Changes to a nanobody against a Phycicoccus Fur family regulator

The target was a Fur family ferric uptake transcriptional regulator from Phycicoccus, possibly a single domain of it.

Target sequence: MNPAVGYLTHLADQEGVTPIHNHEPSFWLRARLVDLHSRWNTGRMLTCRHVLTQPGGVFITALWLPEVMVCTSCAVDALRLPAAADLTCDRCSAPDPKTRAVAVDEQGVIVTFGLCPDCYRREMPA

Starting nanobody, numbered sequentially along the chain: QVQLQESGGGLVQAGGSLRLSCAASGRIDDSYTMGWFRQAPGKEREFVATIFLSSGKTYYTDSVKGRFTISRDNAKNTVYLQMNSLKPDDTAVYYCAARRGRGFFIRSPDYYDYWGQGTQVTVSS

The two are predicted to dock like this:
């Protein structure tokens, strides 16, 4: 079991983040993940030093800041949004006070983003 | 802007109970996450409990699960921490914290934008 799956359980139990199973991701999510892999393959990423010094660690990126990848310890500072942006859905760009934090495991990297209720329903398996 | 004021701290014997209150002034709505942290002398501020006002979902650090309950009173713009079965290790200054946001970093003090001044809880053995 890769450590990211264990960390998703931690996020669900301890941080109020809802895991999304991406076995068959939506067209929207797949496009976002393809873009992330392109960034990863070209090496143009901003990382904390722990990404380089802790190769077996859990790393996190966000769809609102896809050029940044950090370890779990650095995530709050590196991925923090201003409050208004924090309540903006990353799928439809609409502000919604019920926007929830979600996350997926993409090949050992945690990818987090926010979804309003309507977009959350669109991203959940049928 | 949001201002937070804690109350309800005090001295209590081990095994006893206290209820802390956090009154918010200013505009608090369901988009806020509110929580409690504590700081013992010489230690860093540590997460205790958080409530998402949008859903009512609650989260606790392991050492207080089953003993502490965070709750809210929508009519009074107030969040509570009911502390039962108190132990000497629970002795600390308890701080109320708030942030308008969706979560993800709720256990980190750096996540929260608004803080109260703290209320002392002392648990005697």
């Amino acid at each position: 079991m890769n450590p990211a799956v264990g960390y998703l359980t931690h996020l669900a139990d301890q941080e109020g983040v809802t895991p999304i199973h991406n076995h068959e991701p939506s067209f929207w999510l797949r496009a976002r993940l393809v873009d992330l892999h392109s960034r990863w393959n070209t090496g143009r990423m901003l990382t904390c030093r722990h990404v380089l010094t802790q190769p077996g660690g859990v790393f996190i990126t966000a769809l609102w800041l896809p050029e940044v990848m950090v370890c779990t310890s650095c995530a709050v500072d590196a991925l923090r949004l201003p409050a208004a942006a924090d309540l903006t859905c990353d799928r439809c760009s609409a502000p919604d006070p019920k926007t929830r934090a979600v996350a997926v495991d993409e090949q050992g990297v945690i990818v987090t983003f926010g979804l309003c209720p309507d977009c959350y329903r669109r991203e959940m398996p049928a | 802007q949001v201002q937070l004021q804690e109350s309800g701290g005090g001295l209590v014997q081990a095994g006893g109970s206290l209820r802390l209150s956090c009154a918010a002034s200013g505009r608090i709505d369901d988009s806020y996450t509110m929580g409690w942290f504590r700081q013992a002398p010489g230690k860093e501020r540590e997460f205790v409990a958080t409530i998402f006002l949008s859903s009512g979902k609650t989260y606790y650090t392991d050492s207080v699960k089953g003993r502490f309950t965070i709750s809210r009173d929508n009519a009074k713009n107030t969040v509570y921490l009911q502390m039962n079965s108190l132990k000497p290790d629970d002795t600390a200054v308890y701080y109320c914290a708030a942030r308008r946001g969706r979560g993800f970093f709720i256990r980190s003090p750096d996540y929260y934008d608004y803080w109260g001044q703290g209320t002392q809880v002392t648990v005697s053995s």

All structures and effects on binding described here were computed, not measured.

The first mutant carried S31→Y + D110→S and was predicted to bind more readily. In CDR3, D110 had sat near the target's D77, an unfavorable pairing of negative charges. Serine removed that pairing, packed against target V76 and kept the backbone hydrogen bond to target R80. In CDR1, Y31 added target L87 to the existing contact with P97. Either change could have helped, and both were carried forward.

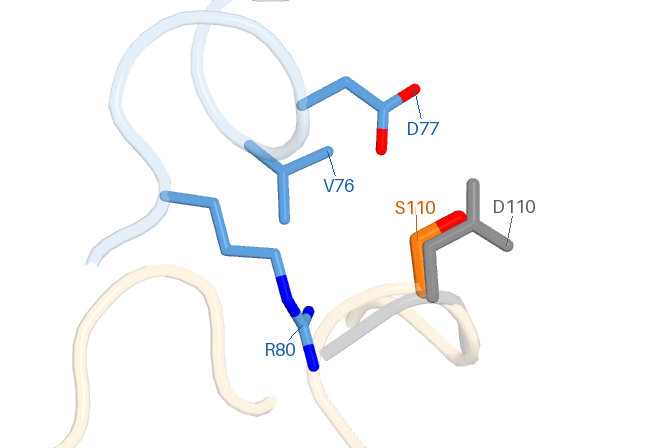
D110→S beside target V76, D77 and R80, with the old side chain gray, the new one orange and target residues blue. Here and below, any dashes link polar atoms that lie close in one sampled model; a bond that most other predictions lack is treated as absent in the text.

S110→G + Y112→N, both in CDR3, strongly disfavored predicted binding. Glycine kept the backbone bond to target R80 but lost the packing on V76. Binder position 112 only grazed target R80 with either side chain, so any cost there may have come from poorer support of the loop. Both were dropped.

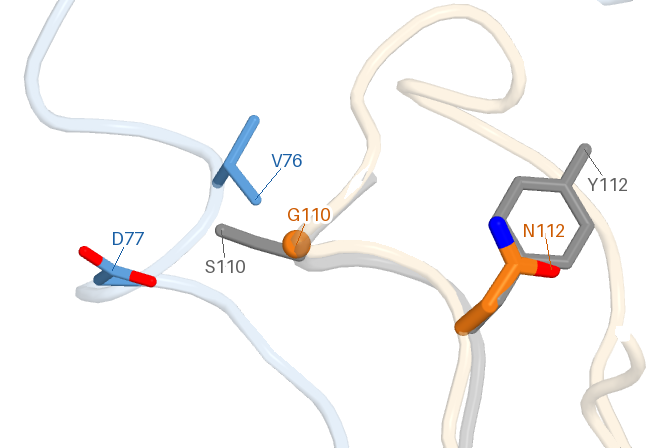
S110→G + Y112→N with target V76 and D77.

Y31→S + F104→G was expected to strengthen binding greatly. The restored serine touched target L87 and P97, as tyrosine had. In CDR3, F104 had packed on target V17, A101 and T112; glycine gave this up but recovered a backbone hydrogen bond to target E15 that the first mutant had lost. Binder R100 and R102 also gained packing. Removing the ring may have let the loop settle, though that change was not tested alone. This became the best design so far.

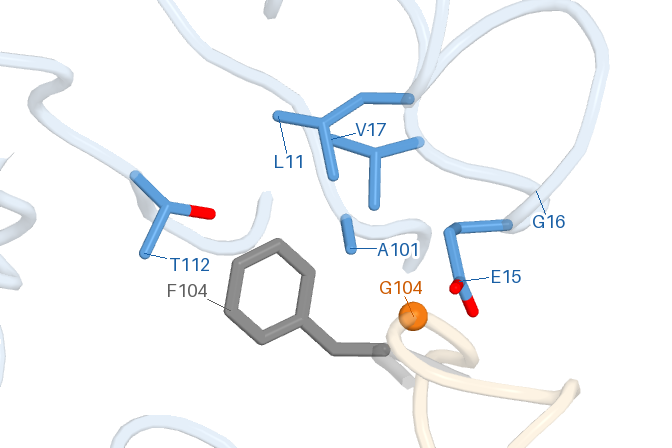
F104→G among target L11, E15, G16, V17, A101 and T112.

The prediction for D30→T + G103→L was a large loss of affinity. CDR1 position 30 had little target contact either way. In CDR3, leucine made new contacts with target W64, D86 and A101, but neighboring binder R102 lost hydrogen bonds to the backbone of target A85 and A101. The leucine plausibly crowded the arginine's site, and the pair was discarded.

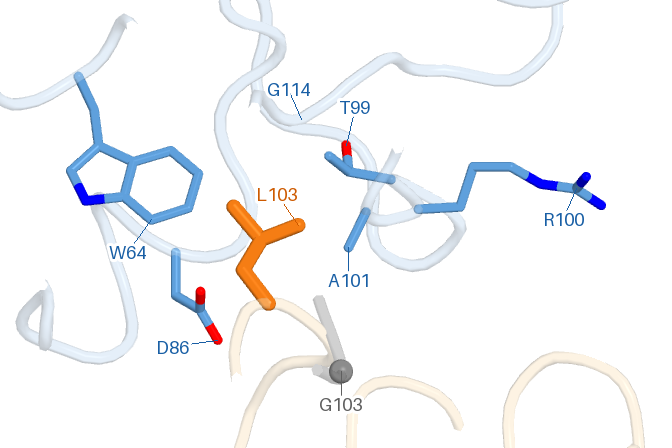
G103→L near target W64, D86 and A101.

With L53→W + Y111→R, modelled binding improved. CDR2 position 53 had no lasting target contact before or after. In CDR3, Y111 had bonded to target R80 through its backbone, whereas arginine packed on target V76 and hydrogen-bonded to its backbone. That grip may have outweighed placing a positive charge near target R80, though an indirect contribution from tryptophan remained possible. Both changes joined the best design so far.

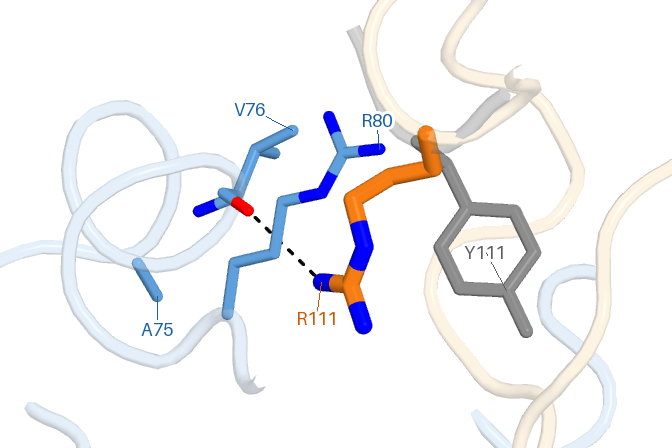
Y111→R beside target A75, V76 and R80.

The S31→P + D113→I mutant was predicted to be a much weaker binder than the best design so far. Isoleucine removed the CDR3 salt bridge to target R80 and put nothing in its place. Proline still packed on target L87 and P97, but adjacent binder D30 lost its contacts with target K98 and R100. Both the missing charge and a stiffened CDR1 were plausible causes, and neither change was kept.

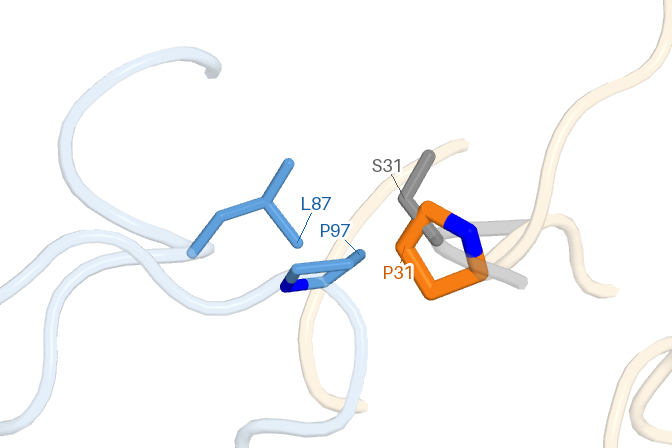
S31→P against target L87 and P97.

Carrying R102→G + G104→Y, the binder was expected to bind far less readily, and no reliable bound arrangement emerged. Binder R102 had packed against target W64 and its surroundings, formed salt bridges with D86 and D90, and hydrogen-bonded to the backbone of A85, D86 and T88. Glycine could supply none of those side-chain interactions, while tyrosine returned a ring to binder position 104. The pair was dropped.

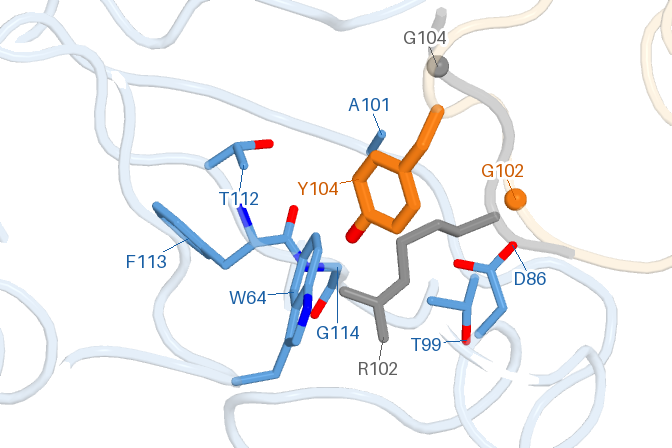
R102→G + G104→Y with target W64, D86, T99, A101 and T112.

S54→R + S108→D heavily disfavored binding in the prediction and was set aside. In CDR2, arginine traded serine's hydrogen bond to target R100 for packing on K98, and binder D30 and F52 also lost contact with target R100. In CDR3, aspartate still packed on target V76, but brought a negative charge toward a surface that included the acidic E15 and D77.

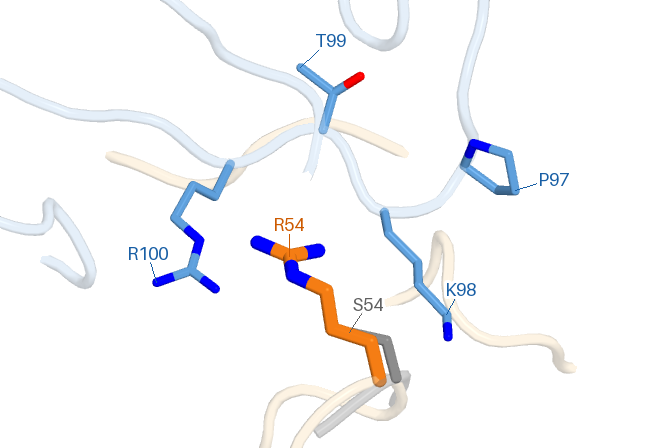
S54→R near target P97, K98, T99 and R100.

Y59→T + R100→P was expected to weaken binding sharply. In CDR2, the tyrosine ring had lain on target D13 and G16, while the smaller threonine touched Q14 instead. In CDR3, proline lost arginine's packing on target A83 and may have constrained the approach to binder R102. Binder D30 and S54 also lost their hydrogen bonds to the target's R100. Neither change was retained.

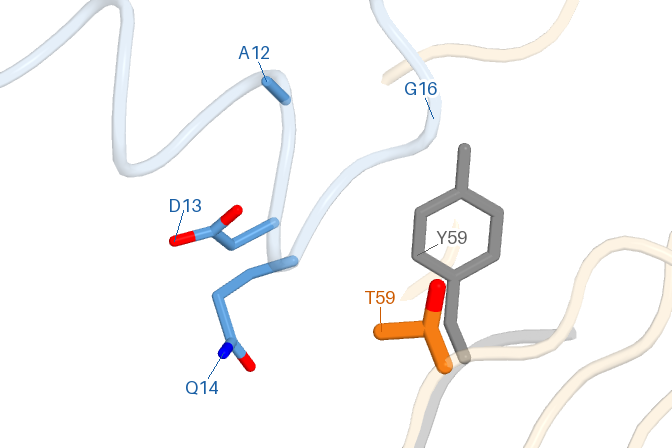
Y59→T beside target A12, D13, Q14 and G16.

S54→R + S108→H came out about neutral for predicted affinity. Arginine again gave up serine's hydrogen bond, this time packing on target K98 and R100. Histidine kept the contact with target V76 and added a hydrogen bond to E15. This mutant differed from the earlier S54→R mutant only at binder position 108, implicating aspartate in that loss, probably through charge repulsion. Whether R54 was harmless or offset by histidine was unresolved, and the best design so far stood.

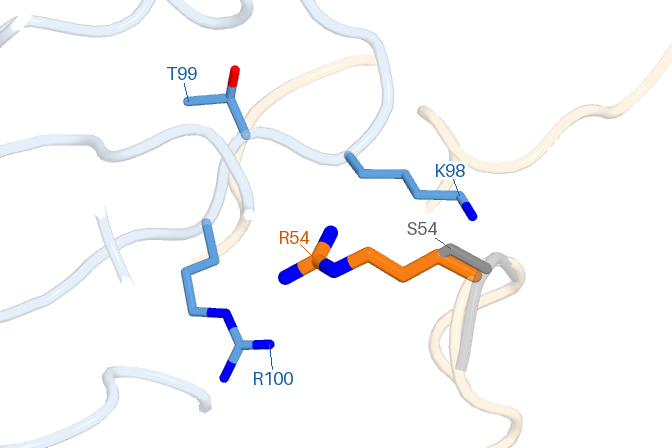
S54→R with target K98, T99 and R100.

With S31→I + S110→H, computed binding weakened greatly and the complex could not be placed with confidence. In the best design so far, S110 hydrogen-bonded to target D77 and, through its backbone, to R80, while S31 rested on target L87 and P97. Histidine may have fitted poorly, or the branched isoleucine may have disturbed CDR1. Without dependable new contacts the cause stayed open, and both were dropped.

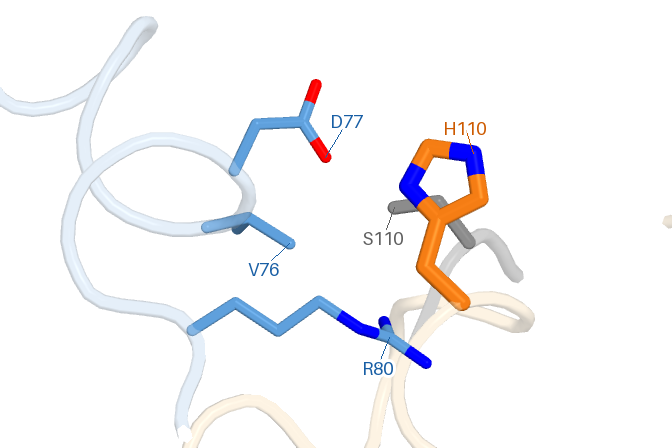
S110→H near target V76, D77 and R80.

The Y59→F + I106→T mutant was predicted to bind more weakly than the best design so far. Phenylalanine kept the contact with target G16 but lost D13, suggesting a use for the tyrosine hydroxyl. In CDR3, threonine retained the contacts with target E15 and added backbone-directed hydrogen bonds, but lost isoleucine's packing on Q14. The extra polar contacts apparently did not repay the lost packing, and neither change was kept.

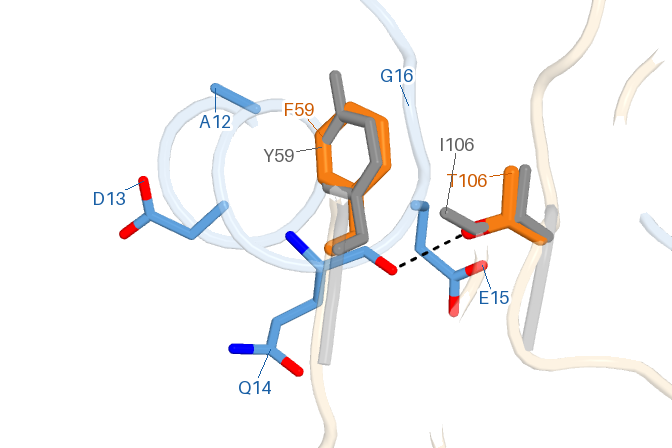
Y59→F + I106→T along target A12, D13, Q14, E15 and G16.

Given R107→Y + R111→V, the binder was modelled as binding much less readily. In CDR3, R107 had packed on and hydrogen-bonded to target Q14 and E15, whereas tyrosine only brushed E15. Valine lacked the reach and hydrogen-bond donors with which R111 had held target V76. Both sites lost their grip, and the arginines stayed.

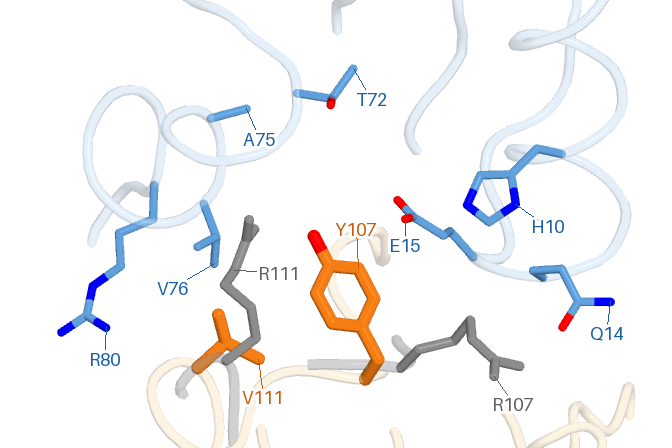
R107→Y + R111→V with target Q14, E15, V76 and R80.

G101→S + R111→S, both in CDR3, markedly disfavored predicted binding. S101 hydrogen-bonded to target D86 in place of glycine's backbone bond to target R100. S111, like valine before it, scarcely reached target V76, and binder S110 lost its bond to target D77. This again suggested that position 111 benefited from a long side chain, although both tests included a second change. The pair was discarded.

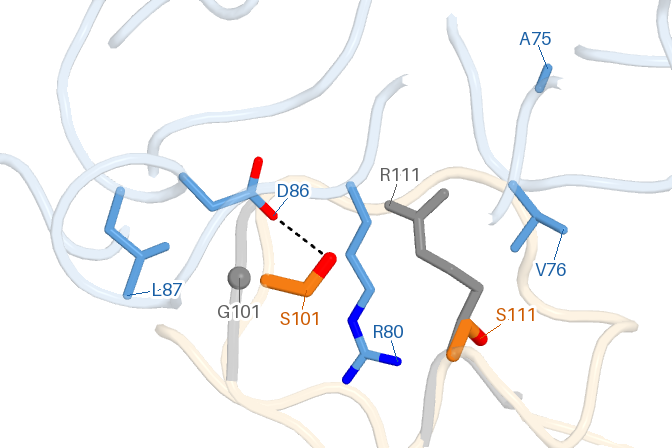
G101→S + R111→S with target V76, R80, D86 and L87.

R102→T + I106→K was expected to weaken binding severely and gave no trustworthy bound structure. Threonine had neither the length nor the charge to replace arginine at target D86 and D90. Lysine replaced the branched, nonpolar side chain that had packed on target Q14 and E15. Both mutants lacking binder R102 lost a reliable placement, pointing to it as an anchor, though it was never changed alone. Neither change was adopted.

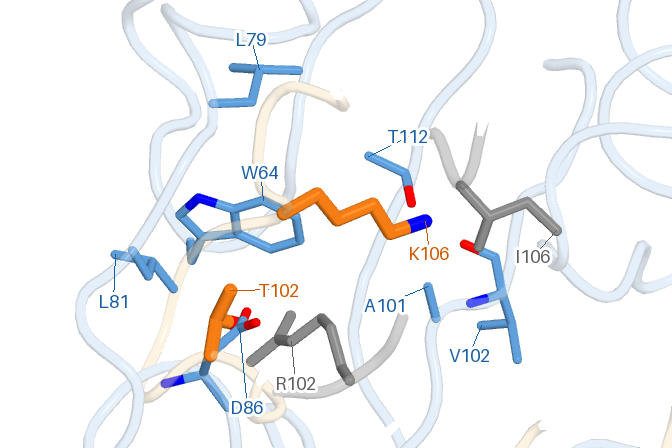
R102→T + I106→K laid onto the earlier design's pose, with target W64, L81, D86 and A101.

The best design overall carried L53→W + F104→G + D110→S + Y111→R. It had a confidently modelled interface and was predicted to bind far better than the start.

Final sequence: QVQLQESGGGLVQAGGSLRLSCAASGRIDDSYTMGWFRQAPGKEREFVATIFWSSGKTYYTDSVKGRFTISRDNAKNTVYLQMNSLKPDDTAVYYCAARRGRGGFIRSPSRYDYWGQGTQVTVSS

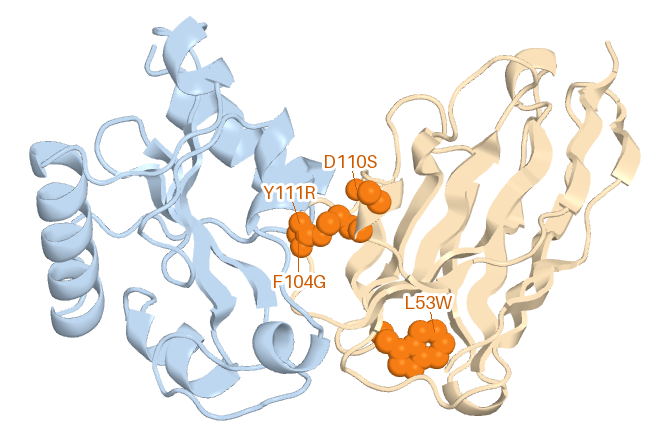
The final complex, with the target pale blue, the binder pale orange and side chains differing from the start as orange spheres.

The predictions favored an interface carried mainly by CDR3. Its apparent anchor was binder R102, long and positive enough to lie against target W64 and pair with D86 and D90, with glycines around it at 101, 103 and 104. Target Q14 and E15 suited nonpolar packing from binder I106 and hydrogen bonding from R107. The target's V76, D77 and R80 patch suited a small, neutral hydroxyl at binder 110, a long hydrogen-bond donor at 111 and an acid at 113. Outside CDR3, the favored design kept Y59 on target D13 and G16, and serines at 31 and 54.

The predictions argued against acids at binder 108 and 110, bulk at 103 and 104, and shortening the arginines at 102, 107 or 111. Because changes came in pairs, most of these preferences remained inferences. Added contacts were not enough in themselves, particularly when a neighboring residue lost its hydrogen bonds.